Substitutions in a minibinder against a bacterial hydrogenase expression/formation protein

The target was a bacterial hydrogenase expression/formation protein, with the sequence: MFPELVQQLITTHHYPLLGESDVSEFINKHPYSVLFFCNDAKLFPETLDVAVILPELMSAFNGRIVPAIISRDDDMKVQRNYGFTTWPSLVFFKEGGYLGTISKVRDWDEYLDEIQTLIMSKPTTPPIKIALSQN

The starting design, an 80-residue minibinder, had the sequence: SEEEERQLAELAAMGGPKGDALFQLFKSARRLRRLLRKFRKKLENMPKSHKYFDILTGLFAKLTAKLSATEARIAEVEAQ

Predicted starting complex, target first:
């Protein structure tokens, strides 16, 4: 069960909740997308800070970046593909290609700068692909 | 604050569906208040000519409204 501030993203802001099998279709469907990895907010309380700011960050980019939340059950399965080990994390994509990850919490102006940099970037290879011999 | 910590402890001890709902809402409100205080300090120290000043001022207003809505929900649940 997600905390109330995370649950509001689903109920009030209508962010899709994705399992592992949903991710590929979602990130390829949208020109820009972001996946929110919450894990357990009791262990990673900064998740609540990201949940609070995420809708406002999306609004600042005029809806160009479509957000989704990764299910608790599939968080670790999906996380393995992108090589981060800290939560919360926001993983950004351009037309299905990996752009980068913002982990933990930033000051709000730092978020705006970092996201702007990511969306202007070319897709790259996630940092841990070699551990799985997939590239 | 000490008052917020005492209220959270009381709600944690209450239990049940009402107590659990209030505990989560009060935690959310406390988180929002801390973020707003930190955010206000950031804006107070930011030049008005900063490229993000207007955007961040708008975000502050939206977060303030979210806190007000959360406080209203607390009052509704308390009245049940």
């Amino acid at each position: 069960m997600f905390p109330e501030l995370v649950q509001q993203l689903i109920t009030t802001h209508h962010y899709p909740l994705l399992g592992e099998s949903d991710v590929s279709e979602f990130i390829n469907k949208h020109p820009y997308s972001v996946l929110f990895f919450c894990n357990d907010a009791k262990l990673f309380p900064e998740t609540l800070d990201v949940a609070v700011i995420l809708p406002e960050l999306m609004s600042a980019f005029n809806g160009r970046i479509v957000p989704a939340i990764i299910s608790r059950d599939d968080d670790m399965k999906v996380q393995r593909n992108y090589g981060f080990t800290t939560w919360p994390s926001l993983v950004f994509f351009k037309e299905g290609g990996y752009l980068g990850t913002i982990s933990k919490v930033r000051d709000w102006d730092e978020y705006l700068d970092e996201i702007q940099t990511l969306i202007m970037s070319k897709p790259t290879t996630p940092p841990i692909k070699i551990a799985l011999s997939q590239n | 604050s000490e008052e917020e910590e005492r209220q959270l402890a009381e709600l944690a001890a209450m239990g049940g569906p009402k107590g659990d709902a209030l505990f989560q809402l009060f935690k959310s409100a406390r988180r929002l208040r801390r973020l707003l205080r930190k955010f206000r300090k950031k804006l107070e120290n930011m030049p008005k000519s900063h490229k993000y000043f207007d955007i961040l001022t708008g975000l502050f207003a939206k977060l303030t409204a979210k806190l007000s809505a959360t406080e209203a929900r607390i009052a509704e649940v308390e009245a049940q």

All structures and outcomes described here were predicted by computation, and none was measured.

In the first step, L35K + K51M made the predicted outlook for binding far poorer than that of the starting design. Binder L35, on helix 2, had rested against target D49 and V52, while the loop residue K51 formed a salt bridge with target D113. The variant could not be placed on the target with confidence. Burying a charge beside valine and removing a salt bridge were both plausible costs. The starting design remained the template for further substitutions.

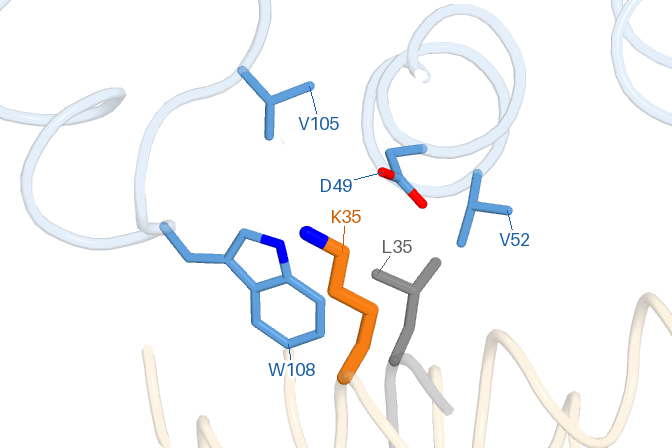
L35K with target D49, V52, V105 and W108, showing the old side chain in gray, the new in orange and the target's residues in blue. Each close-up shows one of several predicted models, with close polar atoms joined by dashes; only those that persist from model to model count as bonds in the text.

L59I + K62R, both on helix 3, was predicted to be highly beneficial for binding. Isoleucine kept the leucine's contact with target E56 but not that with W108. Arginine still lay against E56 and exchanged the lysine's hydrogen bond to target S59 for a salt bridge with that glutamate, a good partner for its guanidinium group. Binder R31 also gained a hydrogen bond to the backbone of target P45. The new charge pair may have helped, although neither substitution was tested alone. Both were carried into the template.

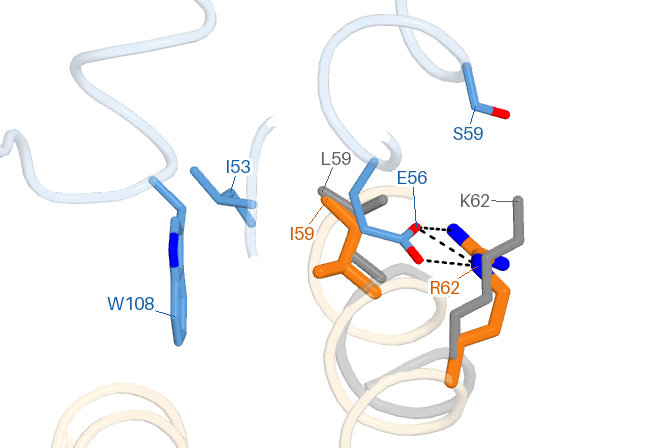
L59I + K62R with target I53, E56, S59 and W108.

In the model, R31D + F39V appeared to leave the binder much worse at binding. On helix 2, R31 had touched target L48, bonded to the P45 backbone and paired with D49. Aspartate lost these contacts and set a negative charge beside D49. Since binder V39 still met target W108, as the phenylalanine had, repulsion was the likelier cause. The pair was not retained.

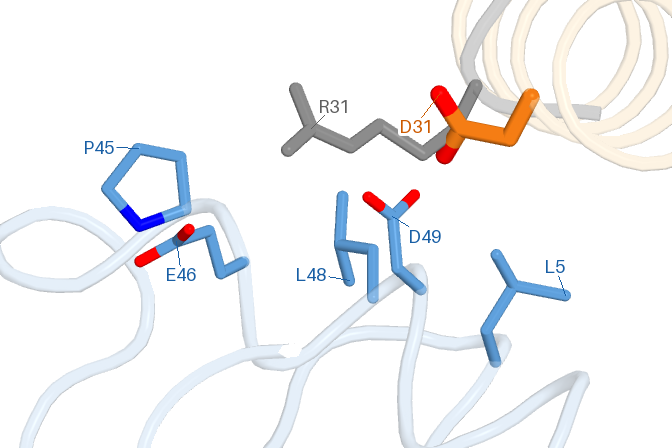
R31D with target P45, L48 and D49.

The next step, L32F + I59V, registered a large drop in computed affinity and was also set aside. On helix 2, phenylalanine reached target L5 in addition to V52, while valine at binder position 59 touched target W108 as well as E56. However, the hydrogen bonds from binder R31 to target P45 and from binder K66 to target Q8 disappeared. The larger ring may have shifted the way the helices sat.

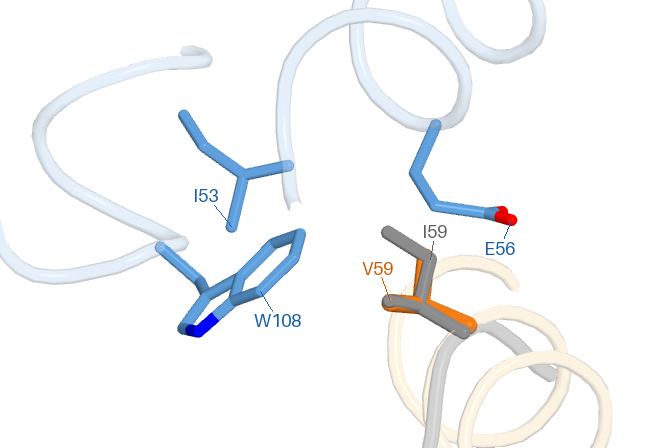
I59V with target I53, E56 and W108.

With L56Y + I59H, the binder's affinity was expected to fall sharply. On helix 3, L56 had lain against target W108, D109 and L112, of which tyrosine kept only W108. Histidine hydrogen-bonded to target E56 and touched W108, but binder L63 lost contact with target V52. Two bulky, partly polar rings seemed a poor match for a surface that accepted aliphatic side chains. The template was unchanged.

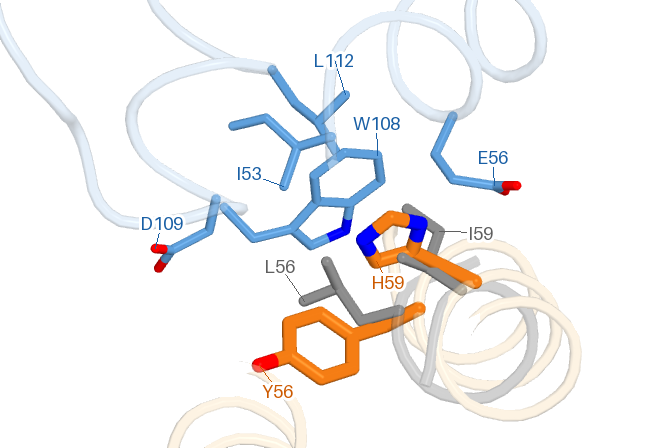
L56Y + I59H with target E56, W108, D109 and L112.

When R31S + L63V was introduced, predicted affinity held about level. Serine kept contact with target L48 but gave up the arginine's bonds to P45 and D49. Valine, on helix 3, touched target W108 as well as V52, and binder K38 gained a salt bridge with target D107. Either the bridge to D49 was dispensable or these gains offset its loss. Neither substitution was kept.

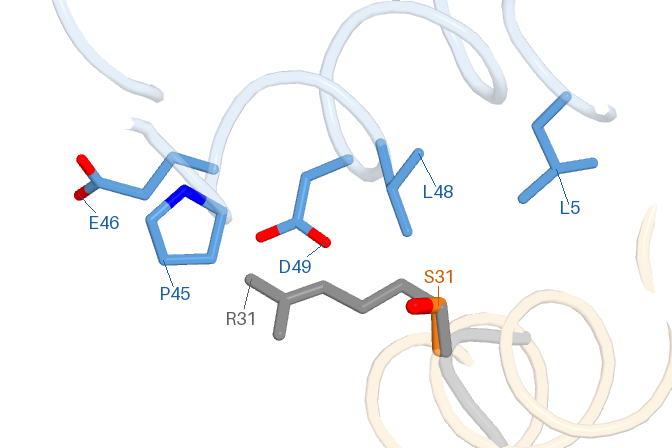
R31S with target P45, L48 and D49.

For R31V + F39L, the modelled outlook for binding was better than the template's. Valine traded the arginine's polar bonds for packing against target L5, L48 and D49, and leucine preserved the contact with target W108. Elsewhere, binder Q24 came to touch target E4, and binder L35 reached target I53. A compact side chain plausibly suited the two target leucines, though the gain could not be assigned to one substitution. This variant became the template.

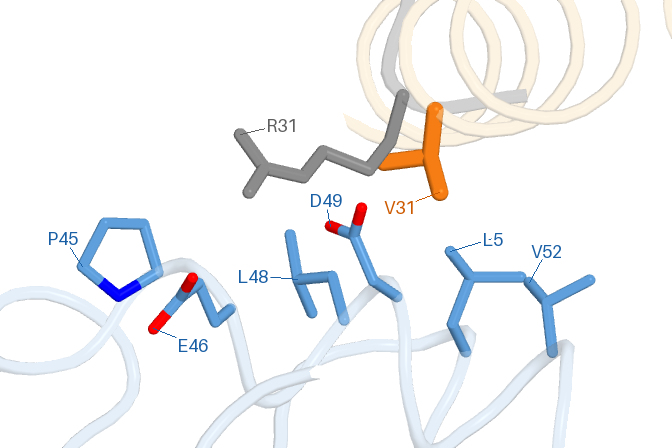
R31V with target L5, L48, D49 and V52.

L39V + K42T was computed to be roughly neutral for binding and was not adopted. Valine still met target W108. Threonine, on helix 2, touched target D109 but lacked the lysine's salt bridges to D107 and D109, and the bridge from binder K51 to target D113 was also lost. New hydrogen bonds, from the binder's L35 backbone to target W108 and from binder K38 to the target's R106 backbone, may have compensated.

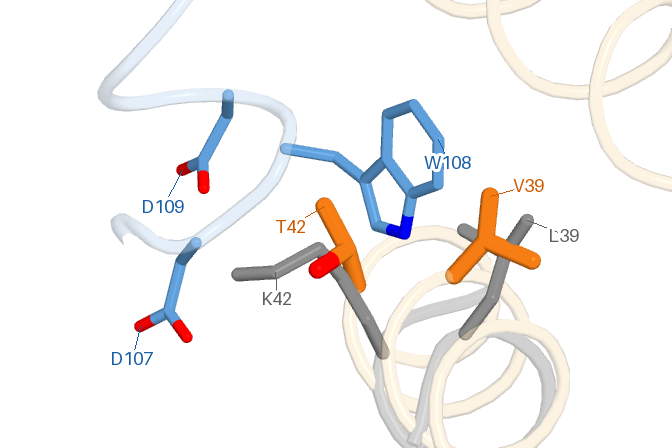
L39V + K42T with target D107, W108 and D109.

Q24L + L63D appeared to make a far weaker binder in the model. On helix 2, Q24 had packed against target E4 and hydrogen-bonded to its backbone, whereas leucine only grazed it. Binder L63 had sat against target V52 and W108, and aspartate replaced that nonpolar contact with a negative charge near target E56. Lost packing and repulsion probably both contributed, and the template stood.

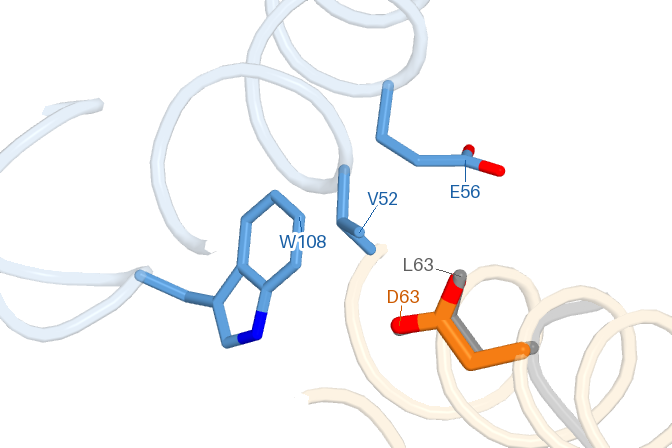
L63D with target V52, E56 and W108.

V31T + L32Y registered little change in predicted affinity and was not carried forward. Threonine, similar in shape to valine, stayed against target L5 and L48 but no longer touched D49. Tyrosine kept the leucine's contact with target V52, and binder K66 lost its hydrogen bond to target Q8. A ring could thus be accommodated at binder position 32, at least here, so bulk alone did not explain the result of L32F + I59V.

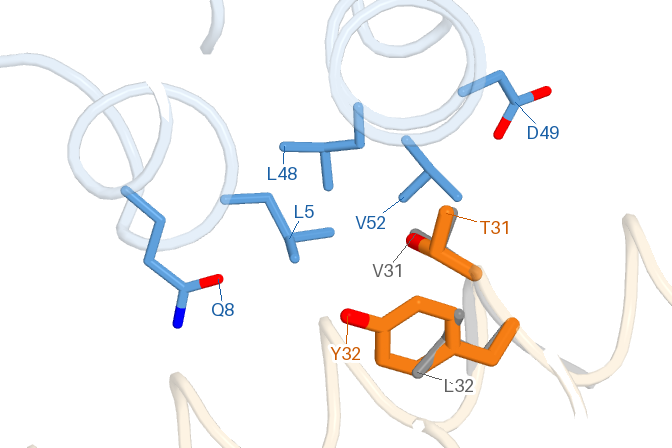
V31T + L32Y with target L5, Q8, L48, D49 and V52.

A binder carrying V31T + K66L was expected to keep about the same affinity. Threonine preserved the valine's contacts with target L5, L48 and D49. Leucine, on helix 3, could not replace the lysine's hydrogen bond to target Q8 and found no lasting partner, suggesting that this bond added little. The template stayed as it was.

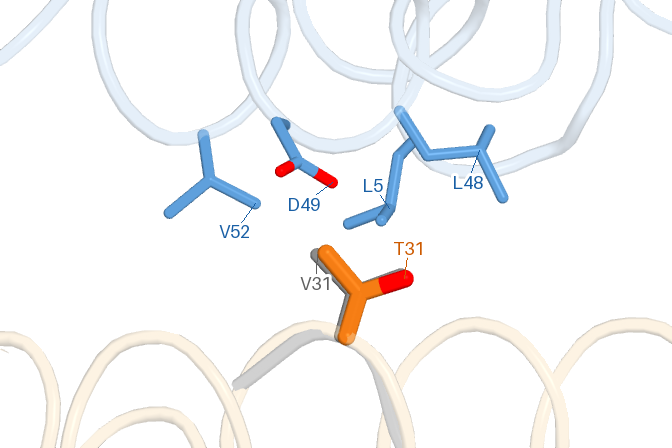
V31T with target L5, L48, D49 and V52.

When L35Y + I59R was put into the binder, predicted affinity fell steeply. In the template, L35 lay against target V52 and I53, and I59 against target E56 and W108. No reliable arrangement of the complex emerged, so the new contacts could not be read. Crowding by the larger side chains was a reasonable inference, and the pair was discarded.

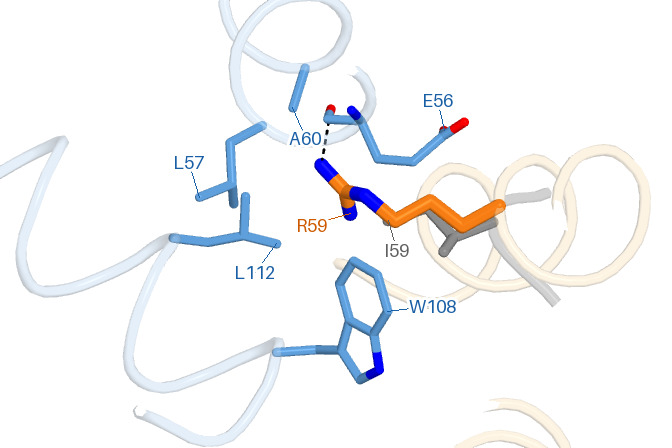
I59R with target E56, A60, W108 and L112.

The computed outlook for V31Y + Y52H was strongly unfavorable, and it too was dropped. Tyrosine at binder position 31 touched target L5 and L48 but not D49, and along the same helix Q24 lost its hydrogen bond to target E4, while S28 and L32 parted from target L5 and V52. On helix 3, histidine kept the packing of Y52 against target D109, L112 and D113 and its hydrogen bond to D113. The pattern suggested that the new tyrosine pushed helix 2 away.

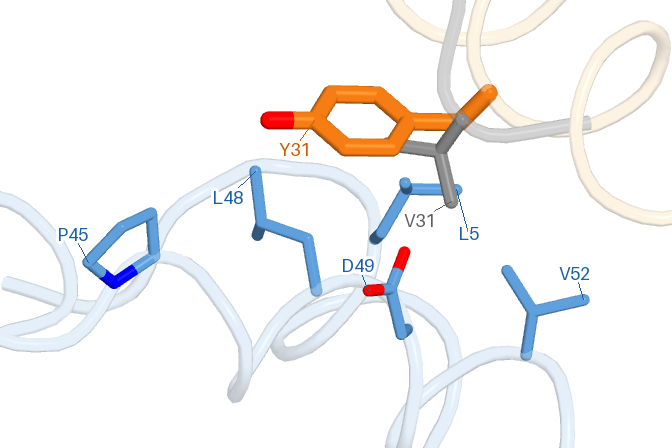
V31Y with target L5, L48, D49 and V52.

V31T + Y52H was neutral for predicted binding. Threonine retained the valine's contacts, and histidine still touched target D109 and L112 and hydrogen-bonded to D113. Because this variant differed from the previous one only at binder position 31, the earlier loss could be traced to tyrosine there. The template was retained.

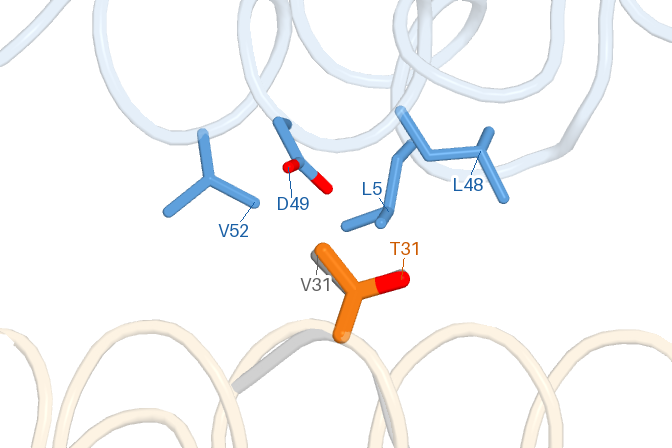
V31T with target L5, L48, D49 and V52.

In the model, L35I + I59A left the binder neither better nor worse at binding, and it was not taken up. Isoleucine stayed on target V52 and touched D49 instead of I53. Alanine kept contact with target E56 but lost W108, while binder K42 reached W108 and binder I55 reached target A60. Binder position 59 therefore did not seem to need a large side chain, which also argued against blaming the smaller size of valine in L32F + I59V.

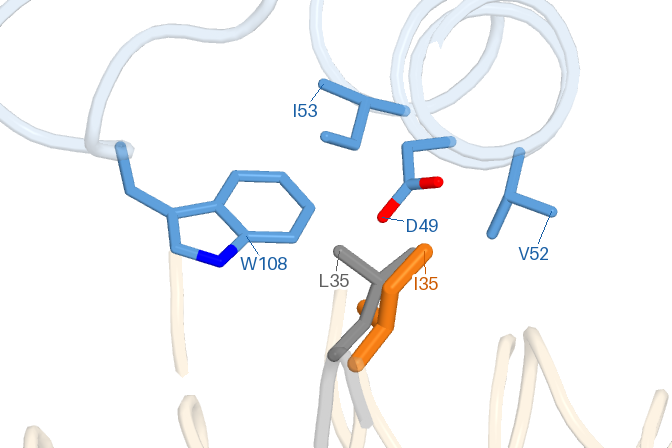
L35I with target D49, V52, I53 and W108.

L35F + L56K registered a large decline in predicted affinity. Phenylalanine added target D49 and W108 to the leucine's contacts, and lysine stayed against W108 while forming a salt bridge with target D109. Meanwhile, binder K42 lost its own bridge to D109, and binder Q24 left target E4. The ring may have been too large, or the lysine poorly suited to a nonpolar site. Neither entered the template.

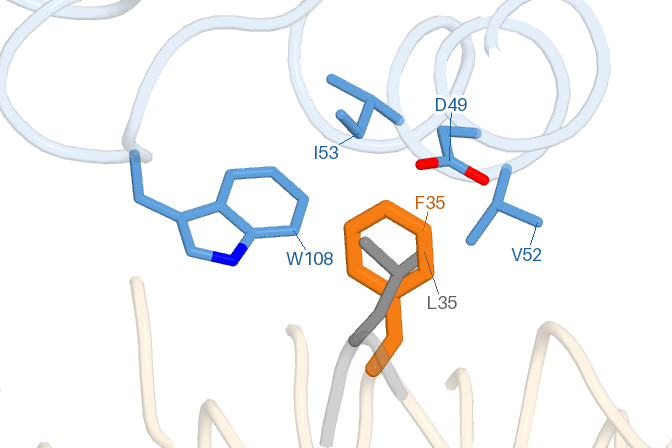
L35F with target D49, V52, I53 and W108.

With S28Y + I59Q, affinity was expected to fall, though less severely. Tyrosine, on helix 2, reached target V52 as well as L5, and glutamine kept the isoleucine's contacts with target E56 and W108. Despite some gains elsewhere, binder V31 lost target L5, binder L32 lost target V52, and binder Q24 lost its hydrogen bond to target E4. The ring may have displaced its neighbors, or the polar amide may have fitted poorly beside tryptophan. The pair was set aside.

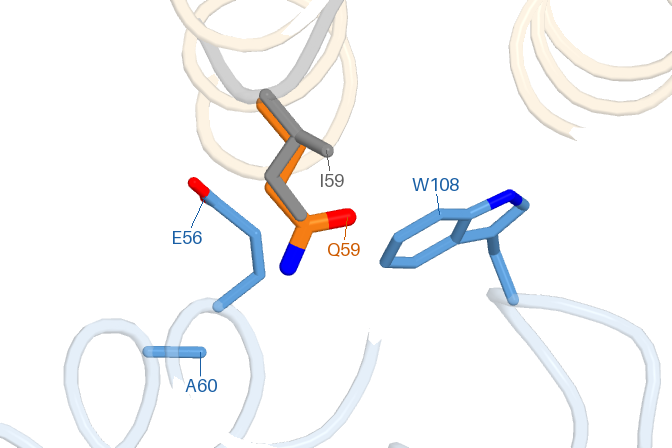
I59Q with target E56, A60 and W108.

When A9E + S49N was introduced, computed affinity held. Binder position 9 lay on helix 1 and position 49 in a loop, and neither made persistent contact with the target before or after substitution. The template did not change.

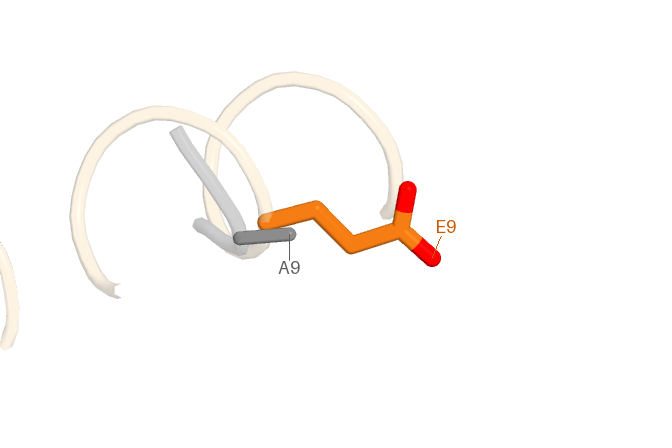
A9E, with no target residue near enough to be drawn.

The predicted outlook for V31T + P47S was likewise neutral, and the pair was not kept. Threonine again matched the valine's contacts with target L5, L48 and D49, while neither proline nor serine at binder loop position 47 engaged the target steadily.

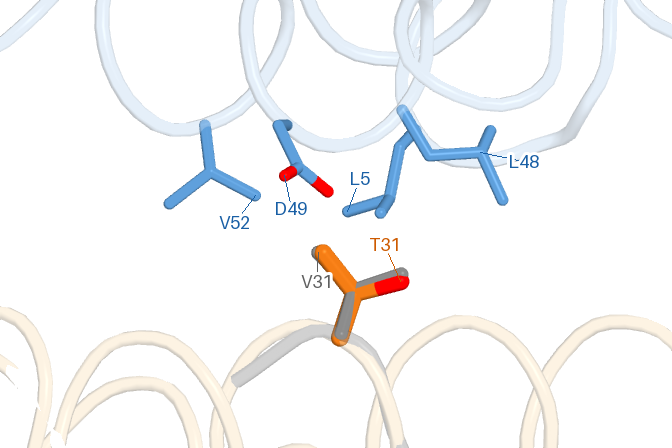
V31T with target L5, L48, D49 and V52.

The best design overall carried R31V + F39L + L59I + K62R and ranked far above the start, with a confidently predicted interface. Its sequence was: SEEEERQLAELAAMGGPKGDALFQLFKSARVLRRLLRKLRKKLENMPKSHKYFDILTGIFARLTAKLSATEARIAEVEAQ

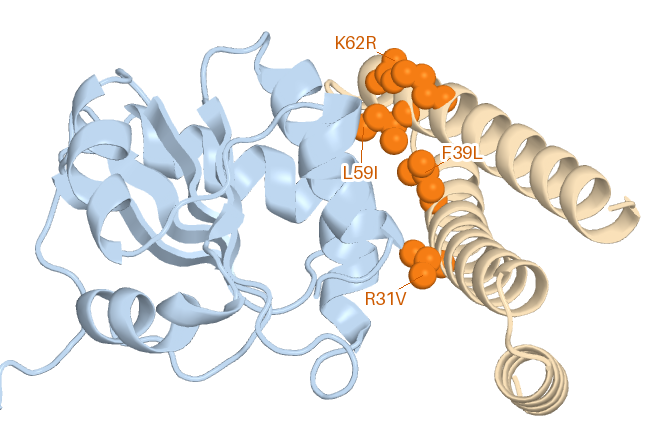
The final complex, with the target in pale blue, the binder in pale orange and the side chains that differ from the start as orange spheres.

Taken together, the predictions favored a binder whose helices 2 and 3 laid modestly sized, largely aliphatic side chains against target L5, L48, V52, I53 and W108. In the binder, this meant valine or threonine at 31, leucine or isoleucine at 35, leucine or valine at 39, leucine at 32, 56 and 63, and isoleucine at 59. Tyrosine at 32, alanine at 59 and valine at 63 were tolerated in the pairs tested. Around this core, the favored design placed R62 against target E56 and a hydrogen-bonding ring at 52 against target D113, whereas the polar bonds of binder K42, K51 and K66 appeared replaceable.

The predictions disfavored tyrosine at binder position 31 and, on the less certain evidence of paired substitutions, acidic residues at 31 and 63, near target D49 and E56. The same caution applied to aromatic residues or lysine at binder positions 35 and 56, tyrosine at 28 and large polar residues at 59. Added contacts often accompanied poorer predicted binding, and the models generally favored compact side chains that left both helices seated on the target.